The target is a hemerythrin-like metal-binding protein from Cupriavidus, with this sequence: MAAHNPMYWHDGLLIGHSAIDDEHRRFAALIQSLRVAPVERLAQMLEELLQLARAHFLHEDSLMEATAFPPRKCHIGEHAAVLASISGVQARLVRGEVAVARRLAEELEHWFPAHVQHLDSALAHWICKQHAGAKPVVLRRNLEARPAAEPA

The starting binder is a 121-residue nanobody (VHH): EVQLVESGGGLVQPGGSLRLSCAASGFNFLFLYDIGWVRRAPGKGEELVAYISSLERKTDYADSVKGRFTISADISKNTAYLQMNSLRVEDTAVYYCAKKDEDLSGIRIHWGQGTLVTVSS

A model of the two together, with the target as the first chain:
Amino acid sequence: MAAHNPMYWHDGLLIGHSAIDDEHRRFAALIQSLRVAPVERLAQMLEELLQLARAHFLHEDSLMEATAFPPRKCHIGEHAAVLASISGVQARLVRGEVAVARRLAEELEHWFPAHVQHLDSALAHWICKQHAGAKPVVLRRNLEARPAAEPA
Amino acid sequence: EVQLVESGGGLVQPGGSLRLSCAASGFNFLFLYDIGWVRRAPGKGEELVAYISSLERKTDYADSVKGRFTISADISKNTAYLQMNSLRVEDTAVYYCAKKDEDLSGIRIHWGQGTLVTVSS
Repeated sequence: MAAHNPMYWHDGLLIGHSAIDDEHRRFAALIQSLRVAPVERLAQMLEELLQLARAHFLHEDSLMEATAFPPRKCHIGEHAAVLASISGVQARLVRGEVAVARRLAEELEHWFPAHVQHLDSALAHWICKQHAGAKPVVLRRNLEARPAAEPA
Repeated sequence: EVQLVESGGGLVQPGGSLRLSCAASGFNFLFLYDIGWVRRAPGKGEELVAYISSLERKTDYADSVKGRFTISADISKNTAYLQMNSLRVEDTAVYYCAKKDEDLSGIRIHWGQGTLVTVSS
């Protein structure tokens, strides 16, 4: 599937776990902002991105461990790779390599929708199955039928 | 922890070919990877023979191997490769896969165990 503008938040990225969905929304917004931020703001925004990613990935990693999610090792490995990449780009930005910060944002825009739709959705399904012995209730149809204007 | 395991070394005649593999664990080739192949010939220092950076979309080669060696990575197998063609006796060395990690504290290089390539006339 060719990359269209996947980093604008849309309800197709919801996985049905409200706390994780909130974290995903904040992550997507920060990635999008990083692409357009002025050069003088990049160091601060990378630090914000790193802190958000650490907290979010720790949350997901803890859920995977607590529920013995079968593919957790690979999923946790992806999280570690993303954190290491953000840290590497921070160091290169300190040395003046501005272009790598933009390239990071582009790579994250490609990575994030696939990660959410394939890996995090599987986690949400697994968690619901463990709790009730039933499949997670993925309300993508309901969420798409309820435009944001209702809860405002 | 990052682990790198090389394979594919062996004995080959001059003019032959080998493909070295570097299987990675403890990290993912998803993006922002910097992988190199370093060789150490008997009695000589280390030489970076090939380098690939996914972020910079760039490969680079030592002059001694340009046109003969090709570095690549297969993301789905989490493996980097060094295709070595038109091998010469001077290519005899232990070949190491190396991954550079970097943060605000500094640079760390992870090394594999090495795989021996012998080109015998």

The site is a mostly helical surface between target Cys74 and Trp111. It combines hydrophobic residues, including Val82, Val89, Val100, Leu104, Leu108 and Trp111, with charged ones, including Arg92, Arg95, Glu97 and Arg103. The nanobody meets it with all three binding loops, CDR1, CDR2 and CDR3. Residues are numbered sequentially along each chain, without an antibody numbering scheme.

All structures and binding effects described here are computed predictions, and none was measured in an experiment. Each variant makes one or more substitutions in the running best, initially the starting binder, and is compared with it.

## Variant 1: Glu56 and Asp103

With Glu56 to Lys in CDR2 and Asp103 to Arg in CDR3, predicted binding is reduced. Binder Glu56 forms a salt bridge with target Arg92, while binder Asp103 only grazes target Ser87 and Ala91. A lysine facing Arg92 would turn attraction into repulsion, a plausible cause, although the two charge reversals are not separated. The variant cannot be placed reliably on the target, so its new contacts are unknown.

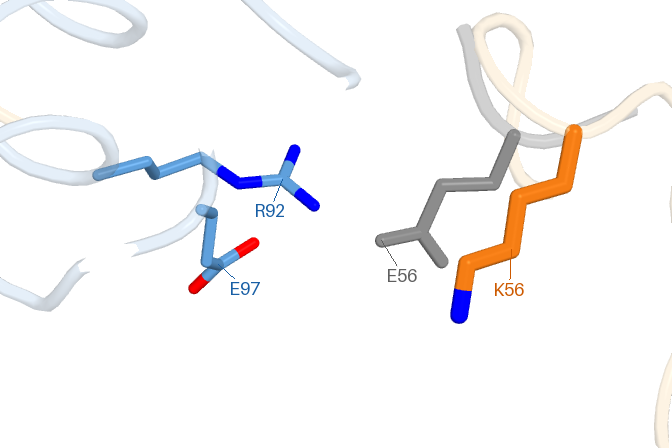
Glu56 to Lys overlaid on the earlier pose, with the old side chain gray, the new one orange, and target Arg92 and Glu97 blue. The close-ups each come from a single predicted structure, whose polar contacts are dashed; the description keeps to bonds found in a majority of the models.

## Variant 2: Leu32

Leu32 to Glu, in CDR1, is predicted to impair binding severely. The leucine rests against target Ser85 and Leu104, and no dependable pose emerges with glutamate. Burying a carboxylate strips away its water, a cost this uncharged patch probably cannot repay.

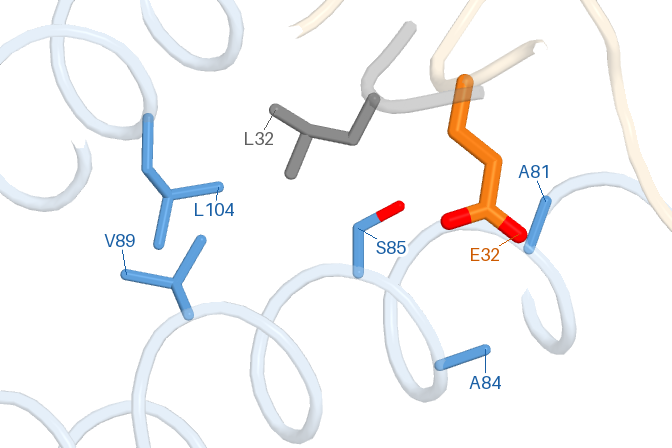
Leu32 to Glu on the earlier pose, with target Ser85, Val89 and Leu104.

## Variant 3: Leu55 and Arg57

The CDR2 pair Leu55 to Glu and Arg57 to Glu is inferior by the score. Binder Leu55 touches target Val100 and Arg103, and binder Arg57 lies against that same arginine despite their like charges. Acidic residues look attractive here, yet the variant's placement is uncertain. Lost packing may outweigh any electrostatic gain.

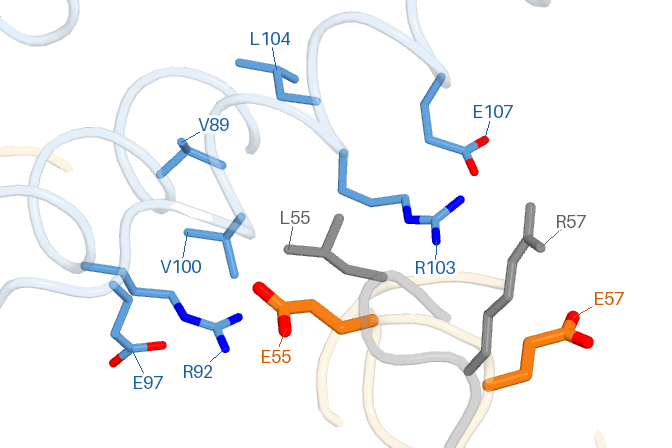
Leu55 to Glu and Arg57 to Glu on the earlier pose, with target Arg92, Val100 and Arg103.

## Variant 4: Leu30, Phe31, Leu55 and Glu56

Leu30 to Trp, Phe31 to Val, Leu55 to Trp and Glu56 to Asp together give what is expected to be a much weaker binder. In CDR1, Leu30 touches target Trp111, and Phe31 nestles among target Val82, Ser85, Leu104, Glu107, Leu108 and Trp111. Valine would fill less of that space, and the tryptophans may crowd their neighbours. With no trustworthy pose, the blame cannot be divided.

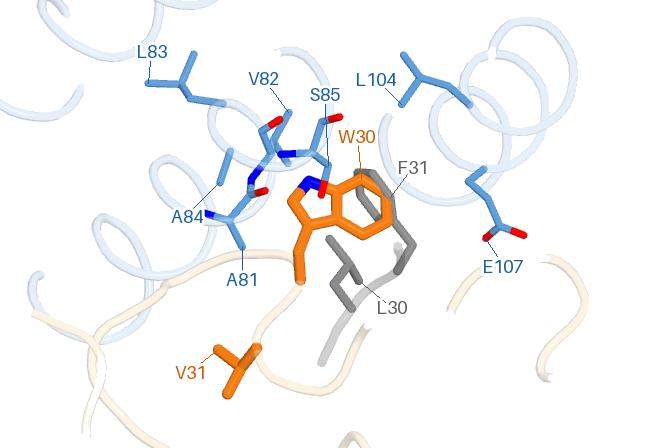
Leu30 to Trp and Phe31 to Val on the earlier pose, with target Val82, Ser85, Leu104 and Glu107.

## Variant 5: Leu55

With Leu55 to Lys alone, the modelled interface deteriorates sharply. The leucine's contacts with target Val100 and Arg103 give way to an unsettled pose. A positive charge probably suits neither the hydrophobic valine nor the positive arginine.

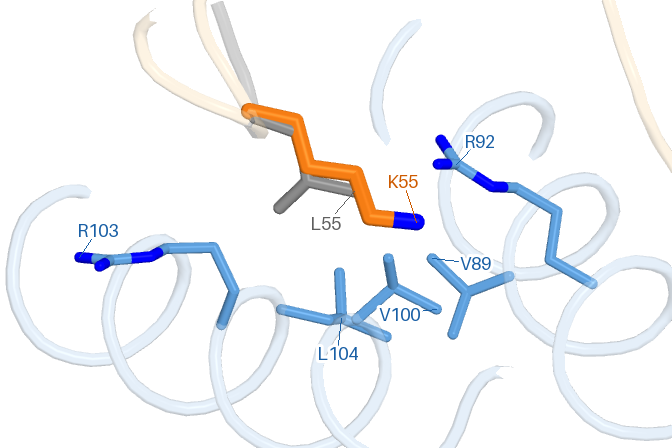
Leu55 to Lys on the earlier pose, with target Arg92, Val100 and Arg103.

## Variant 6: Glu56

Predicted binding is greatly reduced by Glu56 to Trp. Tryptophan cannot keep the salt bridge to target Arg92, and removing a like charge near target Glu97 evidently does not compensate. No reliable pose shows whether lost charge or added bulk matters more.

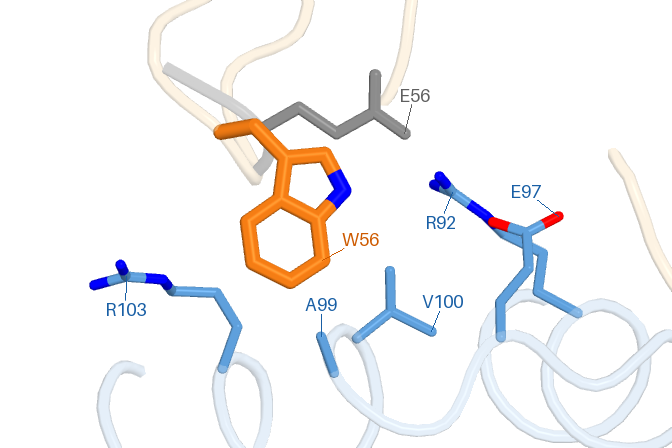
Glu56 to Trp on the earlier pose, with target Arg92 and Glu97.

## Variant 7: Leu30, Arg57, Glu102 and Leu104

The combination of Leu30 to Tyr, Arg57 to Tyr, Glu102 to Lys and Leu104 to Phe is far inferior by the score. In CDR3, Glu102 makes a backbone hydrogen bond with target Gly88, touches Ala91 and forms a salt bridge with Arg95. Binder Leu104 lies against target Gln90 and Ala91. Reversing the charge opposite Arg95 is a natural suspect, but that substitution is not isolated and the new contacts are undefined.

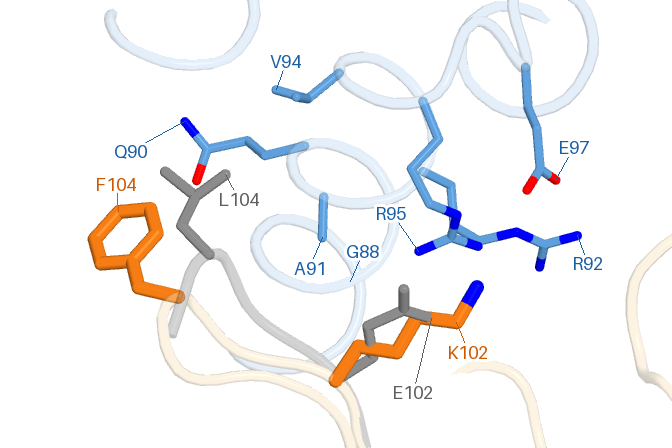
Glu102 to Lys and Leu104 to Phe on the earlier pose, with target Gly88, Gln90, Ala91 and Arg95.

## Variant 8: Ser54 and Leu55

With Ser54 to Thr and Leu55 to Tyr, both in CDR2, the modelled interface improves greatly. Ser54 has no consistent partner, whereas Thr54 makes a backbone hydrogen bond to target Arg103. Where Leu55 touches target Val100 and Arg103, Tyr55 spreads across Gly88, Val89, Arg92 and Val100. A flat ring plausibly fits well over glycine, which leaves the helix surface open.

Elsewhere, binder Leu32 gains a backbone hydrogen bond to target Ser85 and contact with Arg103, and binder Asp34 gains a salt bridge with target Arg92. Binder Leu104 loses touch with target Ala91. Neither substitution can claim the gain alone, and both are carried forward in the new running best.

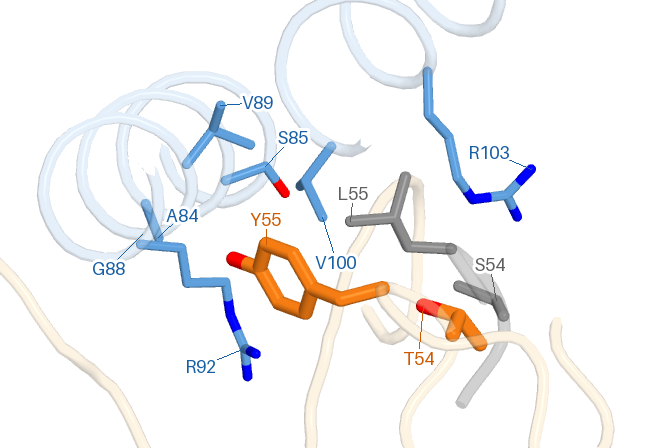
Leu55 to Tyr and Ser54 to Thr, with target Gly88, Val89, Arg92, Val100 and Arg103.

## Variant 9: Glu56 and Leu104

Glu56 to Trp with Leu104 to Ser is predicted to impair binding heavily. This replaces the acid paired with target Arg92 and the leucine resting on target Gln90, and leaves no credible pose. The result agrees with variant 6, so it says little about the serine itself.

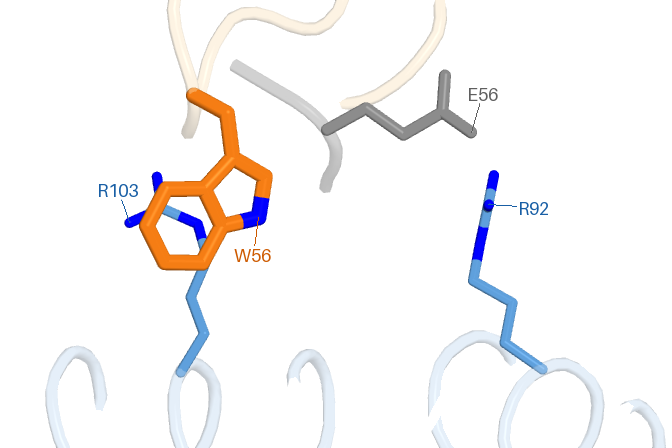
Glu56 to Trp on the earlier pose, with target Arg92 and Arg103.

## Variant 10: Phe31 and Arg57

The variant carrying Phe31 to Gln and Arg57 to Tyr is expected to be a far weaker binder. Polar glutamine is probably a poor replacement for a ring lodged among target Val82, Leu104, Leu108 and Trp111. Disturbing binder Arg57's contact with target Arg103 could also contribute, and the pose is too uncertain to tell.

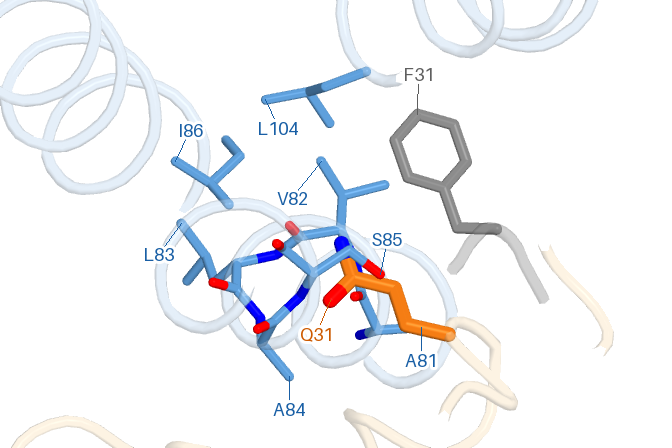
Phe31 to Gln on the earlier pose, with target Val82, Ser85 and Leu104.

## Variant 11: Asn28, Tyr55, Arg57 and Leu104

After Asn28 to Asp, Tyr55 to Arg, Arg57 to Trp and Leu104 to Ile, predicted binding is sharply reduced. In the running best, Asn28 of CDR1 hydrogen-bonds to the backbone of target Gly77, while binder Arg57 and Leu104 touch target Arg103 and Gln90 respectively. Arginine at binder position 55 would remove the ring and bring positive charge beside target Arg92. That echoes variant 5, but remains a guess without a settled pose.

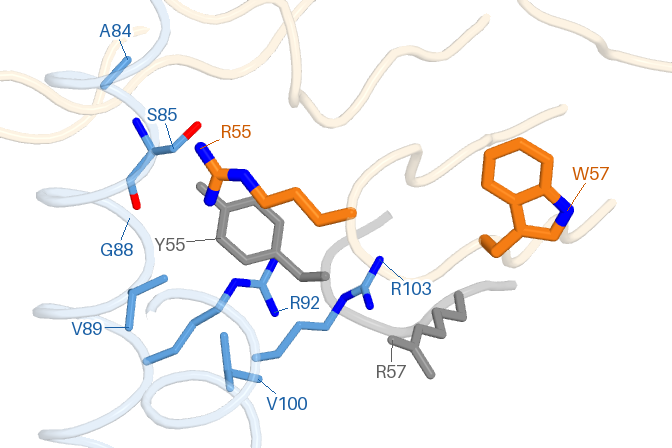
Arg57 to Trp and Tyr55 to Arg on the earlier pose, with target Val89, Arg92, Val100 and Arg103.

## Variant 12: Leu32

Leu32 to Phe is predicted to improve binding. Phenylalanine keeps the backbone hydrogen bond to target Ser85 and the contacts with Arg103 and Leu104, and adds packing against Ser85, Val89 and Val100. The larger hydrophobic side chain seems to fill the patch more completely, consistent with glutamate's poor showing here.

Nearby, binder Leu30 gains contact with target Ala81, binder Phe31 and Tyr55 lose target Leu104 and Val100 respectively, and binder Glu56 is no longer close to target Glu97. Phe32 joins the running best.

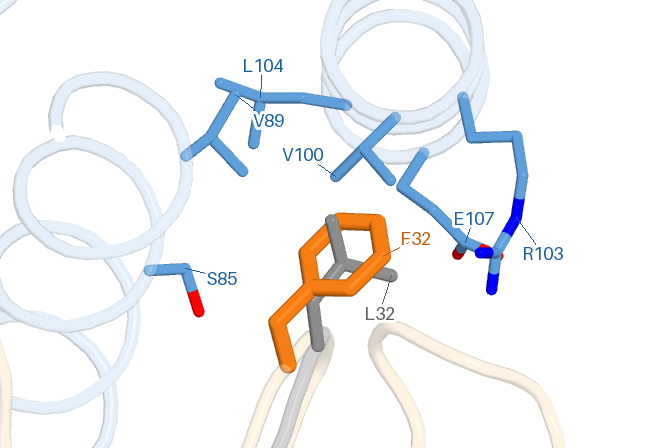
Leu32 to Phe, with target Ser85, Val89, Val100, Arg103 and Leu104.

## Variant 13: Tyr33

Tyr33 to Leu, in CDR1, is far inferior by the score. The tyrosine has no lasting contact with the target and the variant has no reliable pose, so contacts do not explain the result. The ring may support the loop that presents binder Phe31 and Phe32.

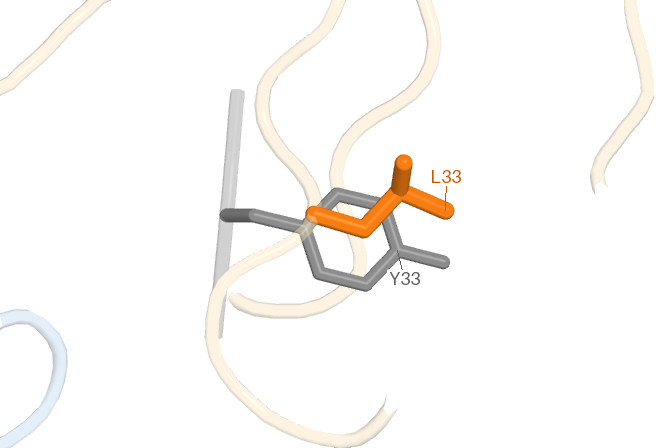
Tyr33 to Leu on the earlier pose, with no target residue close enough to draw.

## Variant 14: Asn28, Glu56, Lys100 and Asp103

With Asn28 to Lys, Glu56 to Asp, Lys100 to Tyr and Asp103 to Thr, predicted binding is improved. Binder Lys28 keeps the backbone hydrogen bond with target Gly77 and the packing against Gly77 and Glu78, but lacks asparagine's hydrogen bond to target Cys74. Binder Asp56 preserves the salt bridge with target Arg92, although it sits near Glu97.

In CDR3, Tyr100 makes no steady contact but removes a positive charge near target Arg92, and Thr103 settles against target Ser87, which aspartate only brushes. Binder Phe31 also trades target Ser85 for Ala81, which binder Leu30 releases. Less repulsion and closer packing may both help, though their shares are unknown. All four substitutions enter the running best.

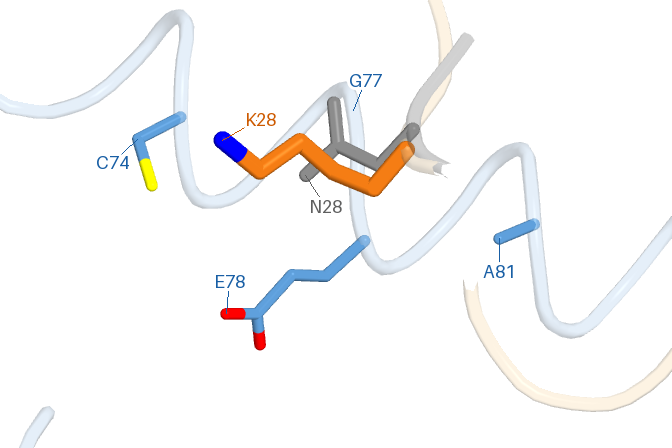
Asn28 to Lys, with target Cys74, Gly77, Glu78 and Ala81.

## Variant 15: Lys28

The reversion Lys28 to Asn is expected to give a much weaker binder. Lysine's contacts with target Gly77 and Glu78 give way to an uncertain pose, so it matters in this background. Attraction to Glu78 is possible, but no salt bridge is seen, and earlier designs accommodate asparagine. The contacts do not account for so large a loss.

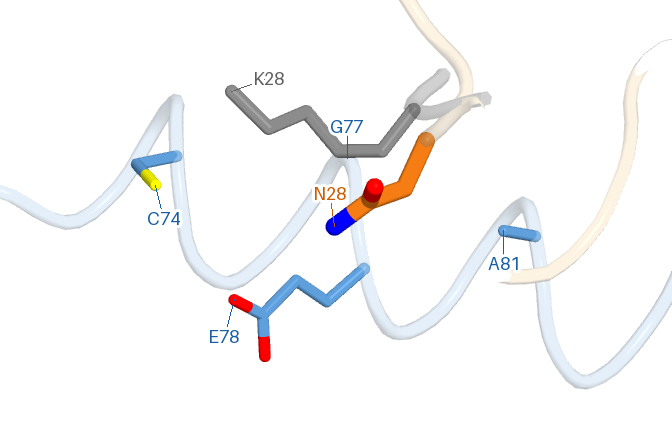
Lys28 to Asn on the earlier pose, with target Cys74, Gly77, Glu78 and Ala81.

## Variant 16: Leu30

Leu30 to Ile leaves predicted binding essentially unchanged. The leucine now rests on target Glu78, and isoleucine touches both Glu78 and Ala81. These similar side chains appear interchangeable here, and an extra contact need not bring a gain. The running best keeps Leu30.

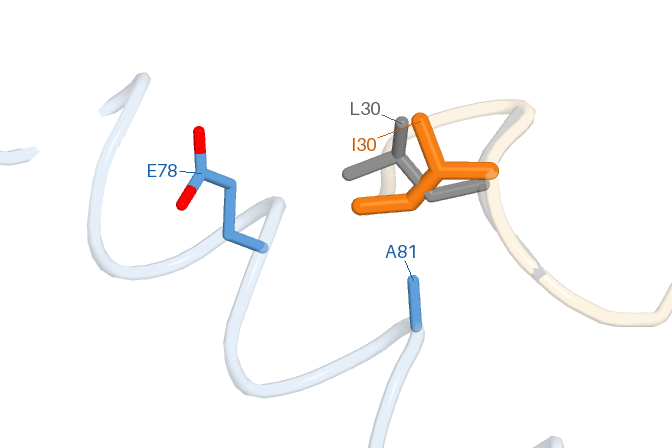
Leu30 to Ile, with target Glu78 and Ala81.

## Variant 17: Leu30 and Tyr55

Under Leu30 to Phe and Tyr55 to Thr, the modelled interface deteriorates greatly. Binder Phe30 exchanges target Glu78 for Ala81, Val82 and Trp111. Tyr55 in the running best covers target Gly88, Val89, Arg92 and Val100 and makes a backbone hydrogen bond to Arg103, but Thr55 retains only the Arg92 contact.

Among other shifts, binder Glu102 gains a salt bridge with target Arg92 but loses its hydrogen bond with Gly88, and binder Thr103 leaves target Ser87. Shrinking residue 55 is the likelier cause, though Phe30 may contribute.

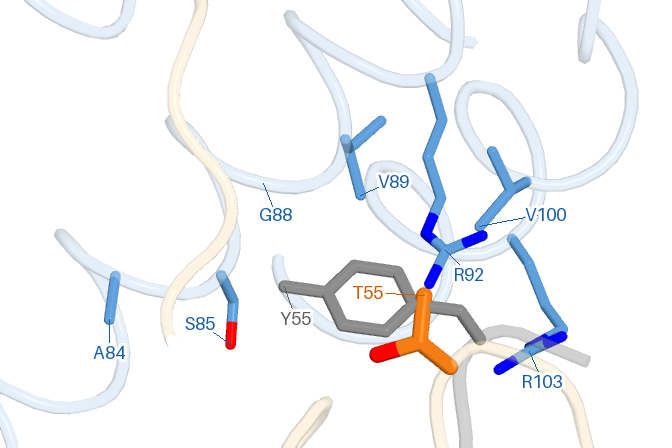
Tyr55 to Thr, with target Gly88, Val89, Arg92, Val100 and Arg103.

## Variant 18: Tyr55

Tyr55 to Leu, restoring the starting residue, is predicted to impair binding. Leucine keeps the contacts with target Arg92 and Val100 and the backbone hydrogen bond to Arg103, but misses Gly88 and Val89. Binder Phe32 also loses target Val100, and gains elsewhere, such as binder Leu104 reaching target Val94, do not make up the difference. This isolates a benefit of tyrosine, probably its broader coverage of the helix, and Tyr55 stays.

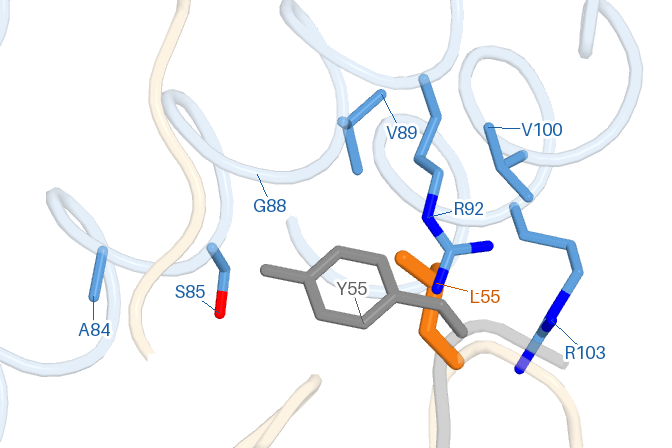
Tyr55 to Leu, with target Gly88, Val89, Arg92, Val100 and Arg103.

## What the predictions favor

The overall best is variant 14, which is expected to be a much stronger binder than the start. It carries Asn28 to Lys, Leu32 to Phe, Ser54 to Thr, Leu55 to Tyr, Glu56 to Asp, Lys100 to Tyr and Asp103 to Thr.

Its sequence is: EVQLVESGGGLVQPGGSLRLSCAASGFKFLFFYDIGWVRRAPGKGEELVAYISTYDRKTDYADSVKGRFTISADISKNTAYLQMNSLRVEDTAVYYCAKYDETLSGIRIHWGQGTLVTVSS

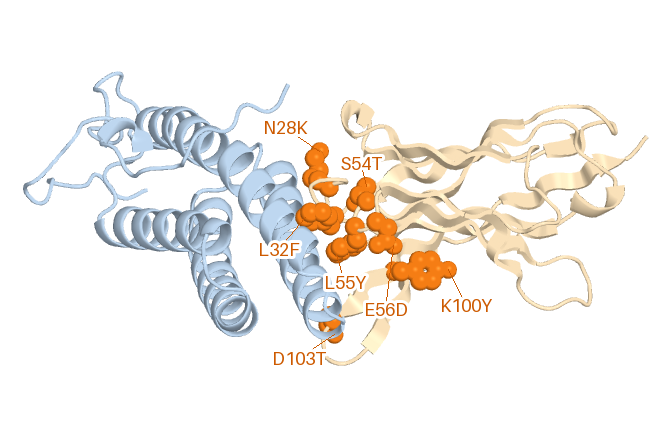
The final complex, with the target pale blue, the binder pale orange and the side chains that differ from the start as orange spheres.

The predictions favor an aromatic core on the binder. Phe31 lies against target Val82, Leu108 and Trp111, Phe32 against target Ser85, Val89, Val100 and Leu104, and Tyr55 across target Gly88, Val89 and Arg92. Single substitutions support Phe32 and Tyr55, while the case for Phe31 rests on its contacts and on combined changes.

Around that core, they favor acids facing target arginines: Asp or Glu at binder position 56 for Arg92 and, less directly tested, Glu102 for Arg95. In the final background, binder position 28 prefers Lys to Asn, and position 30 accepts Leu or Ile. Binder Thr54, Tyr100 and Thr103 accompany gains but are never tested alone.

The predictions argue against charge at binder positions 32 and 55, smaller side chains in the aromatic core, and tryptophan in place of the acid at 56. They also favor keeping Tyr33 over leucine, even though it makes no steady contact with the target.